A binder for this site has to grip the side of a helix where greasy side chains alternate with polar and charged ones. It must cover the nonpolar surface without leaving the polar groups short of partners. The target is a phosphohydrolase from a Prolixibacteraceae bacterium, possibly just one domain of it, and the binder is a 63-residue miniprotein. Every structure and outcome here is a computer prediction, untested by experiment.

Target sequence: MSILDLSIETGIIKTLSGKQFSLFEPAPEMIDILDIAAGLANKGHFSGLTPWFFSIAQHSIMVCDEFSFCDFSIDPKLKLLALLHDAAEAYIGDMIKPLKVRIPQFLEIEERIMKAICCRYNLDYSSLHLIKSTDIFIQEVEYNAFYRGGKLTYMNPQQAKNVFLDRFKEYYQEKV

Starting binder: SEEEEREALARAKKHVAFYLANRGYSDERIAEILDALSDTRDPREFWERLTEEFGFEERLFLF

A model of the two together, with the target as the first chain:
């Protein structure tokens, strides 16, 4: 059995960091922020259906940063959760919501990966509902930039990856 | 925490107002929607009622 055949049968892939990651049984020790940052920076948000390249990483940075402008004294863990709210897409890609809601198995896989990510970085998965309105707001800012003359700085994949990692380092604190 | 939930609800109301204005809703209609939901205390309840009572759908671009 080839290495590729074994991967298809097991769902275990080798990531950029050199770690083995299980798509179907993810565990916190399999998670590496380099894999997340690279995966989000190299993938287009909205499945790439935008007038120019706009990465999931850039979207994630914008959602994270909006907490700094909207609210006084936001918990660093909530900002980190905002930065990582789409982090599972680094491994399984961005699937547009009308399609995703019709595929329960994909939703279960995404949830397991997101829970493993939250566990790895000491975040509360159940707090994602606190991010929802900011995500929607940023989507409207993005829409205005694409179609209504709004301003949005272009970030190439390397720029988005670097800024994403800088935000992660700013808000992630190792458990003592 | 209750503080985080209260702040999230306030953010949700502000962001939904922005969304609706950006989609062409009048200030009067926006006020009616937010007034109808003014008794909500929980961001989960707010989103459920917005969806069920007013047909709000989070749409990605192009839909």
């Amino acid at each position: 059995m080839s290495i590729l055949d074994l991967s298809i049968e097991t769902g275990i892939i080798k990531t950029l960091s050199g770690k083995q990651f299980s798509l179907f049984e993810p565990a916190p020790e399999m998670i590496d922020i380099l894999d997340i940052a690279a995966g989000l920076a190299n993938k287009g948000h909205f499945s790439g259906l935008t007038p120019w390249f706009f990465s999931i990483a850039q979207h994630s940075i914008m959602v994270c940063d909006e907490f700094s402008f909207c609210d006084f004294s936001i918990d660093p863990k909530l900002k980190l959760l905002a930065l990582l709210h789409d982090a599972a897409e680094a491994y399984i890609g961005d699937m547009i919501k009308p399609l995703k809601v019709r595929i329960p198995q994909f939703l279960e896989i995404e949830e397991r990966i997101m829970k493993a990510i939250c566990c790895r970085y000491n975040l509360d998965y159940s707090s994602l509902h606190l991010i929802k309105s900011t995500d929607i707001f940023i989507q409207e800012v993005e829409y205005n930039a694409f179609y209504r003359g709004g301003k949005l700085t272009y970030m190439n994949p390397q720029q988005a990856k670097n800024v994403f990692l800088d935000r992660f380092k700013e808000y992630y604190q190792e458990k003592v | 925490s209750e503080e985080e939930e209260r702040e999230a609800l306030a953010r949700a109301k502000k962001h939904v107002a922005f969304y609706l204005a950006n989609r062409g809703y009048s200030d009067e209609r926006i006020a009616e929607i937010l007034d109808a939901l003014s008794d909500t205390r929980d961001p989960r309840e707010f989103w459920e009622r917005l969806t069920e009572e007013f047909g709000f759908e989070e749409r990605l671009f192009l839909f």

Each round makes replacements in the binder and compares the result with the current lead, the best design so far.

## Round 1: Helix 1 and the tail

What does E7I+A8L+N22R+F56I do? In helix 1, E7 grazes the target's I74, A8 rests on its L130, and N22 hydrogen-bonds to its E140, N144 and R148. In the tail loop, F56 lies against target I136.

The set is predicted to impair binding, with no reliable binding pose. Arginine may be too large beside target R148, but no single replacement can be blamed.

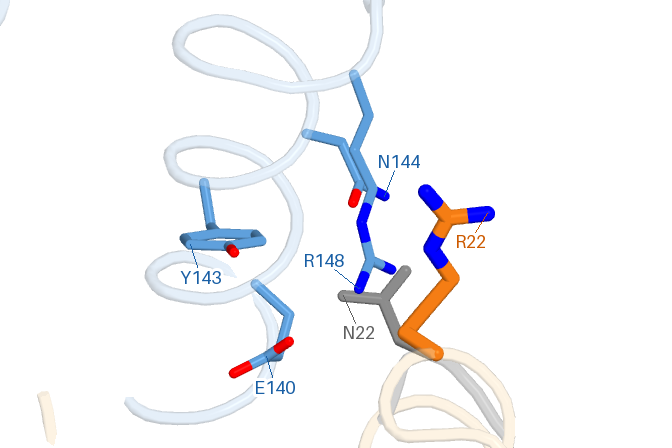
N22R, overlaid on the earlier pose near target E140, N144 and R148, with the old side chain gray, the new one orange and target residues blue. The close-ups each come from a single predicted structure, whose polar contacts are dashed; some don't hold up in repeat predictions, and the text doesn't count them.

## Round 2: Around the histidine

How does E5A+H15K+F63M fare? E5 hydrogen-bonds to target H129, and F63 has no lasting partner. H15 nestles against target S133, T134 and F137, hydrogen-bonding to the first two.

It ranks far worse, and its placement is uncertain. A flexible lysine probably cannot copy the fit of histidine's ring, though losing E5's bond could also matter.

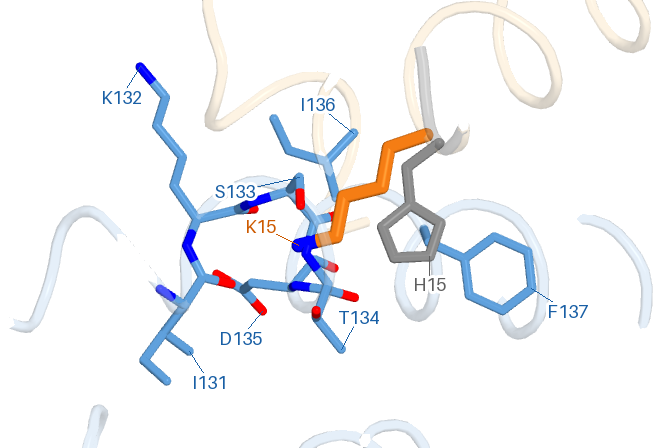
H15K, overlaid on the earlier pose beside target S133, T134 and F137.

## Round 3: Position 61

What happens with F61D, at a tail residue that only brushes target F46?

The replacement is computed to be favorable, making this the current lead. D61 holds no steady contact, so its own interactions don't explain the gain.

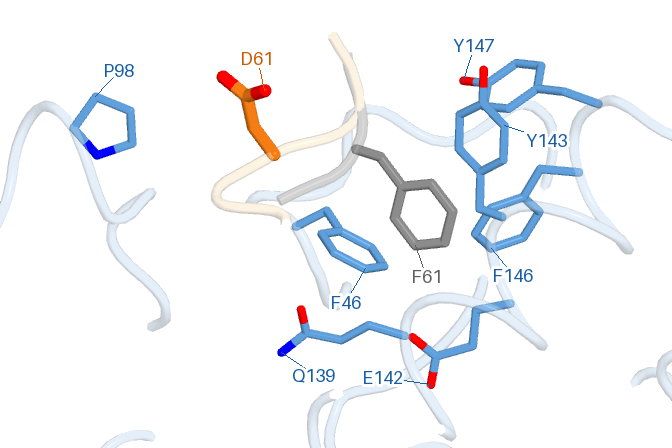
F61D with target F46, Y143, F146 and Y147.

## Round 4: Position 62

What about L62K? In the current lead, L62 sits against the target's aromatic cluster of F46, Y143, F146 and Y147.

This one is expected to hurt. K62 leaves the cluster, while binder E58 gains a salt bridge to target K132. The lost nonpolar packing seems to outweigh that ion pair.

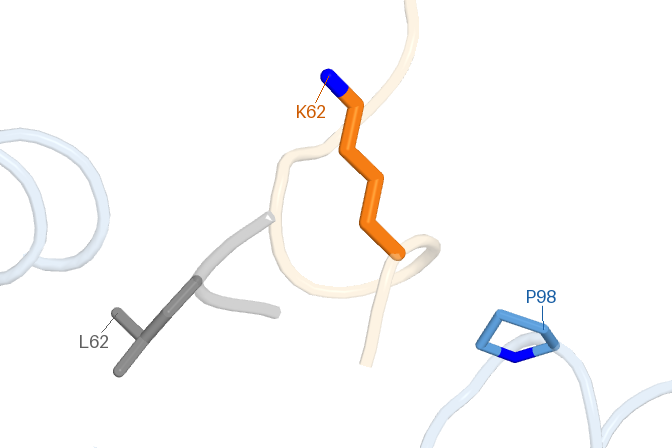
L62K near target P98, with the old binder overlaid on the new pose.

## Round 5: Helices 1 and 3

Where does E5W+R11P+R44K+W47L lead? E5 bonds to target H129, and R11 touches target F67 and bonds to the L130 backbone. In helix 3, R44 bonds to target H129 and the S126 backbone, while W47 covers target K132, S133 and I136.

The variant ranks much lower and finds no dependable pose. Proline is one suspect, since it interrupts a helix's backbone hydrogen bonds.

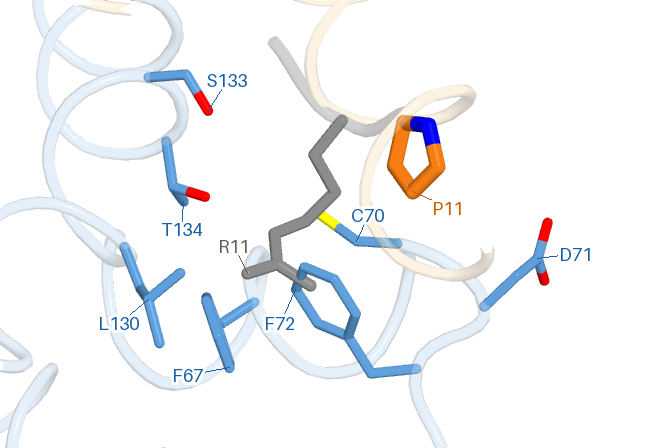
R11P with target F67, F72 and L130.

## Round 6: Along helix 1

What comes of E4Q+H15R+N22Y? E4 lies near the like-charged target D75, H15 sits on target S133, T134 and F137, and N22 bonds to target E140, N144 and R148.

Together they are predicted to impair binding severely, leaving the pose unresolved. Any relief of charge repulsion may be swamped by larger side chains at two closely fitted positions.

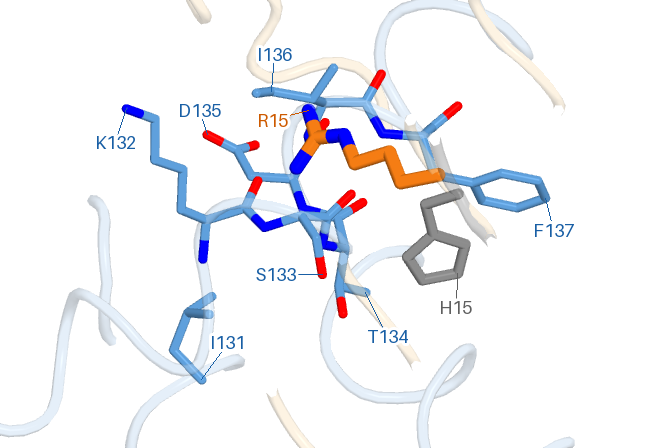
H15R, overlaid on the earlier pose beside target S133, T134 and F137.

## Round 7: Both helices and the tail

How about E4D+R44E+L60M+L62K? E4 neighbors target D75, R44 bonds to target S126 and H129, L60 touches target P98, and L62 meets the aromatic cluster.

This is computed to be strongly unfavorable, with no trustworthy pose. L62K has already cost something alone, and reversing the charge at 44 may add to it.

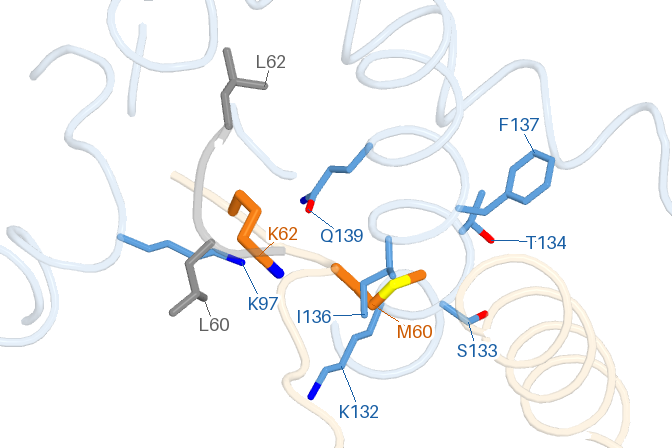
L62K and L60M, overlaid on the earlier pose with target K97, I136 and Q139.

## Round 8: Position 44

What does R44D do alone? The arginine lies along target H129, bonding to it and to the S126 backbone.

The design ranks lower, without a clear pose. Aspartate is short and cannot donate hydrogen bonds, so it likely replaces neither arginine's reach nor its bonding.

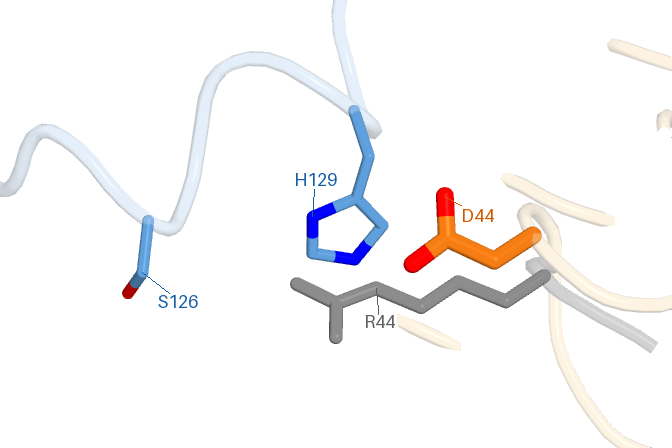
R44D with target S126 and H129.

## Round 9: Position 61 again

What follows from D61Y, where the aspartate has no regular target partner?

It is expected to hurt a great deal, and the pose becomes uncertain. With no contact to lose at this position, the cause is unclear.

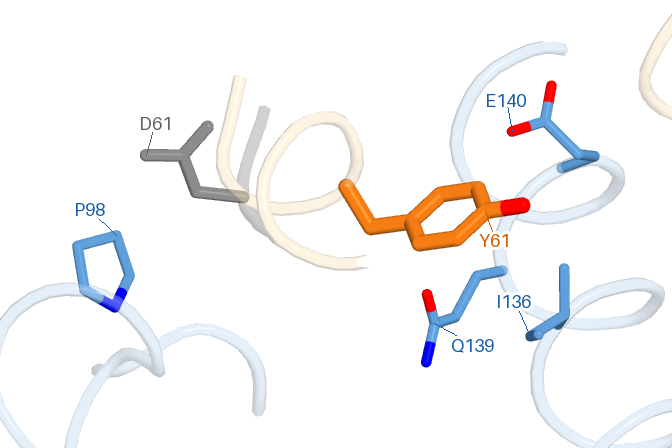
D61Y, overlaid on the earlier pose near target P98, I136 and Q139.

## Round 10: Helix 3 and position 61

And P43V+W47F+D61Y? P43 leans on target H129, W47 covers target K132, S133 and I136, and D61 has no steady partner.

The trio is predicted to improve binding greatly and becomes the current lead. V43 only skims target H129, F47 keeps tryptophan's partners, and Y61 makes no lasting contact. Binder H15 gains a hydrogen bond to the target's T134 backbone. Since D61Y was unfavorable alone, the helix 3 pair probably lets the binder seat better, though their shares cannot be separated.

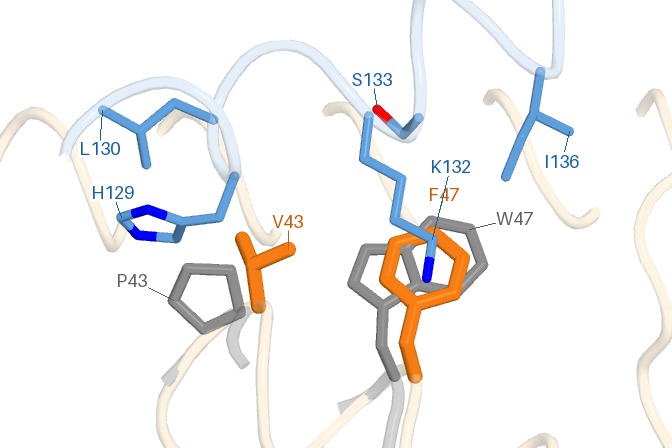
W47F and P43V with target H129, K132, S133 and I136.

## Round 11: Similar side chains

How does E5Q+F47M+R59K+F63Y compare? E5 bonds to target H129, and F47 covers target K132, S133 and I136. R59 forms a salt bridge with target E140 and touches Y143, while F63 grazes target Y143 and Y147.

It ranks far lower, with no convincing pose. Each replacement looks mild, but losing a flat ring at 47 and arginine's broad charged tip at 59 may add up.

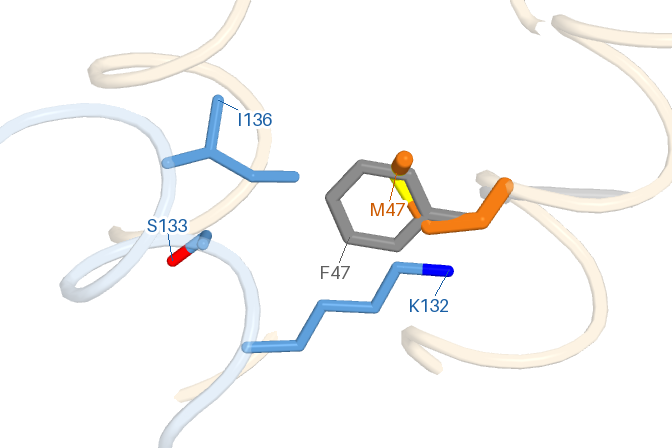
F47M, overlaid on the earlier pose with target K132, S133 and I136.

## Round 12: Across the interface

What is the effect of A8Y+H15Y+F47D+L62T? A8 touches target L130, H15 bonds to target S133 and T134, F47 covers target I136 and its neighbors, and L62 meets the aromatic cluster.

The combination is computed to be very unfavorable, and no pose is secure. The tyrosines may crowd the interface, while aspartate puts a charge against nonpolar surface.

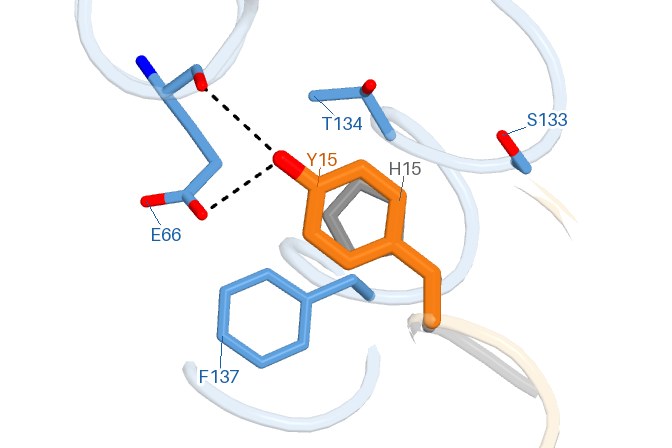
H15Y with target E66, S133, T134 and F137.

## Round 13: Helix 1 and position 47

What does E5L+A12G+N22Y+F47Y bring? E5 bonds to target H129, A12 brushes target S133, N22 bonds to target E140, N144 and R148, and F47 rests on target K132, S133 and I136.

These are expected to hurt badly, and the placement is again doubtful. Glycine can loosen a helix, and tyrosine may not fit at 22.

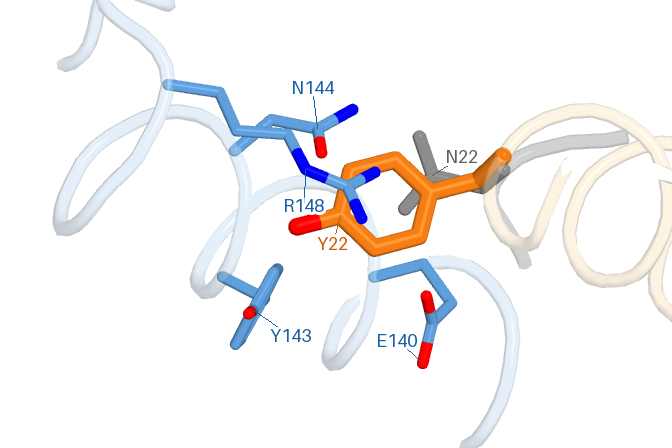
N22Y, overlaid on the earlier pose with target E140, N144 and R148.

## Round 14: Position 22

What about N22Y by itself, replacing the asparagine that bonds to target E140, N144 and R148?

It ranks much worse, with no reliable pose. This replacement alone is enough for a large loss, probably because the polar site has little room for a ring.

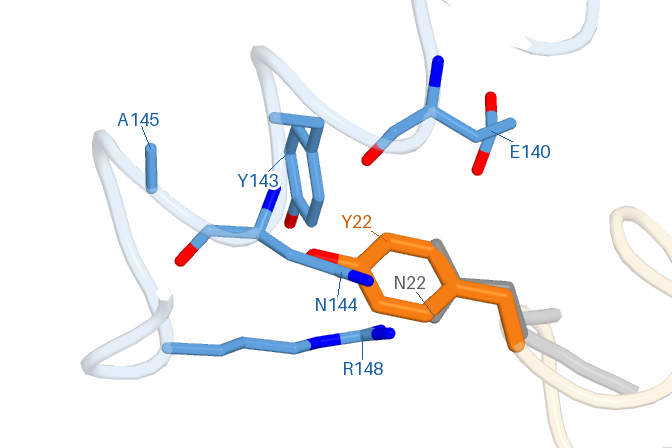
N22Y, overlaid on the earlier pose with target E140, Y143, N144 and R148.

## Round 15: The end of helix 1 and position 62

How does Y19V+N22S+R23N+L62K do? Y19 lies on target I136 and E140, N22 bonds to target E140, N144 and R148, R23 barely reaches target E140, and L62 meets the aromatic cluster.

The set is predicted to improve binding and becomes the current lead. V19 and S22 both touch target E140, S22 keeps the backbone bond to target R148, and N23 now hydrogen-bonds to both. K62 leaves the cluster, and binder E58 again gains a bridge to target K132. Because L62K was unfavorable alone in an earlier lead, the smaller helix residues are the likelier source of the gain, as a group.

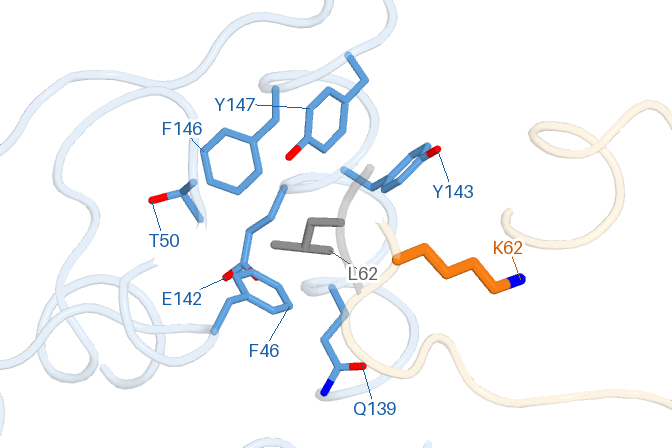
L62K with target F46, Y143, F146 and Y147.

## Round 16: Two acids and the terminus

What results from E5D+E58D+F63V? E5 bonds to target H129, E58 bridges target K97 and K132 while touching I136, and F63 has no steady partner.

The variant ranks worse and is set aside. D5 keeps its bond and V63 grazes target Y143, but D58 retains only target K97. The shorter acid probably cannot span both lysines.

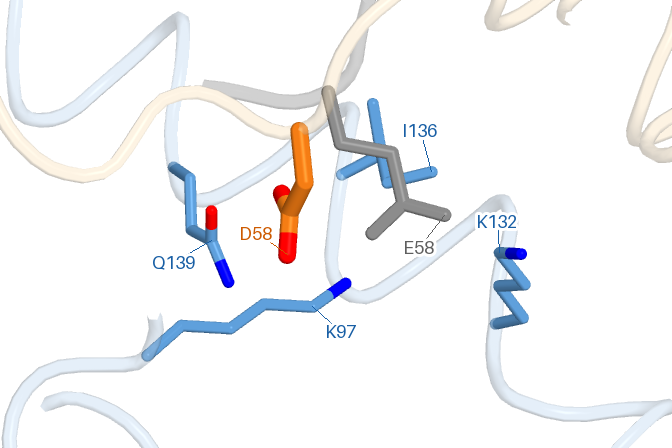
E58D with target K97, K132 and I136.

## What the target wants

The best design is the lead from round 15, carrying Y19V+N22S+R23N+P43V+W47F+F61Y+L62K. It ranks far better than the start, and its interface is predicted with confidence.

Final binder: SEEEEREALARAKKHVAFVLASNGYSDERIAEILDALSDTRDVREFFERLTEEFGFEERLYKF

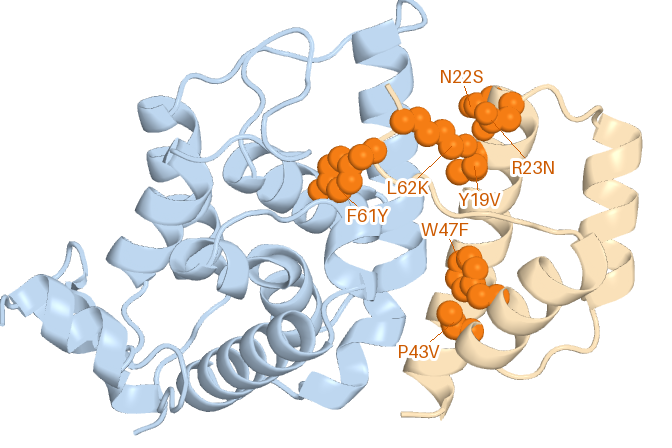
The final complex, with the target pale blue, the binder pale orange and side chains that differ from the start as orange spheres.

The predictions favor histidine at binder position 15, bonded to target S133 and T134, and phenylalanine at 47, over target K132, S133 and I136. Alternatives to H15 and F47 that ranked lower all came with other replacements, so these preferences are tentative. Binder F18 covers target F137 and V141, A8 and R11 meet target L130, and E5 and a long R44 flank target H129.

Near target E140 and R148, the modelled interface suits compact residues: valine at 19 and small polar side chains at 22 and 23. In the tail, it favors an acid at 58 long enough to reach both target lysines, with R59 paired to target E140.

The predictions argue most directly against tyrosine at 22 and aspartate at 44, and more loosely against proline or glycine inside helix 1. Positions 61 and 62 depend on context: Y61 and K62 each rank lower when introduced alone, yet both belong to the best design, where Y61 rests on target F46.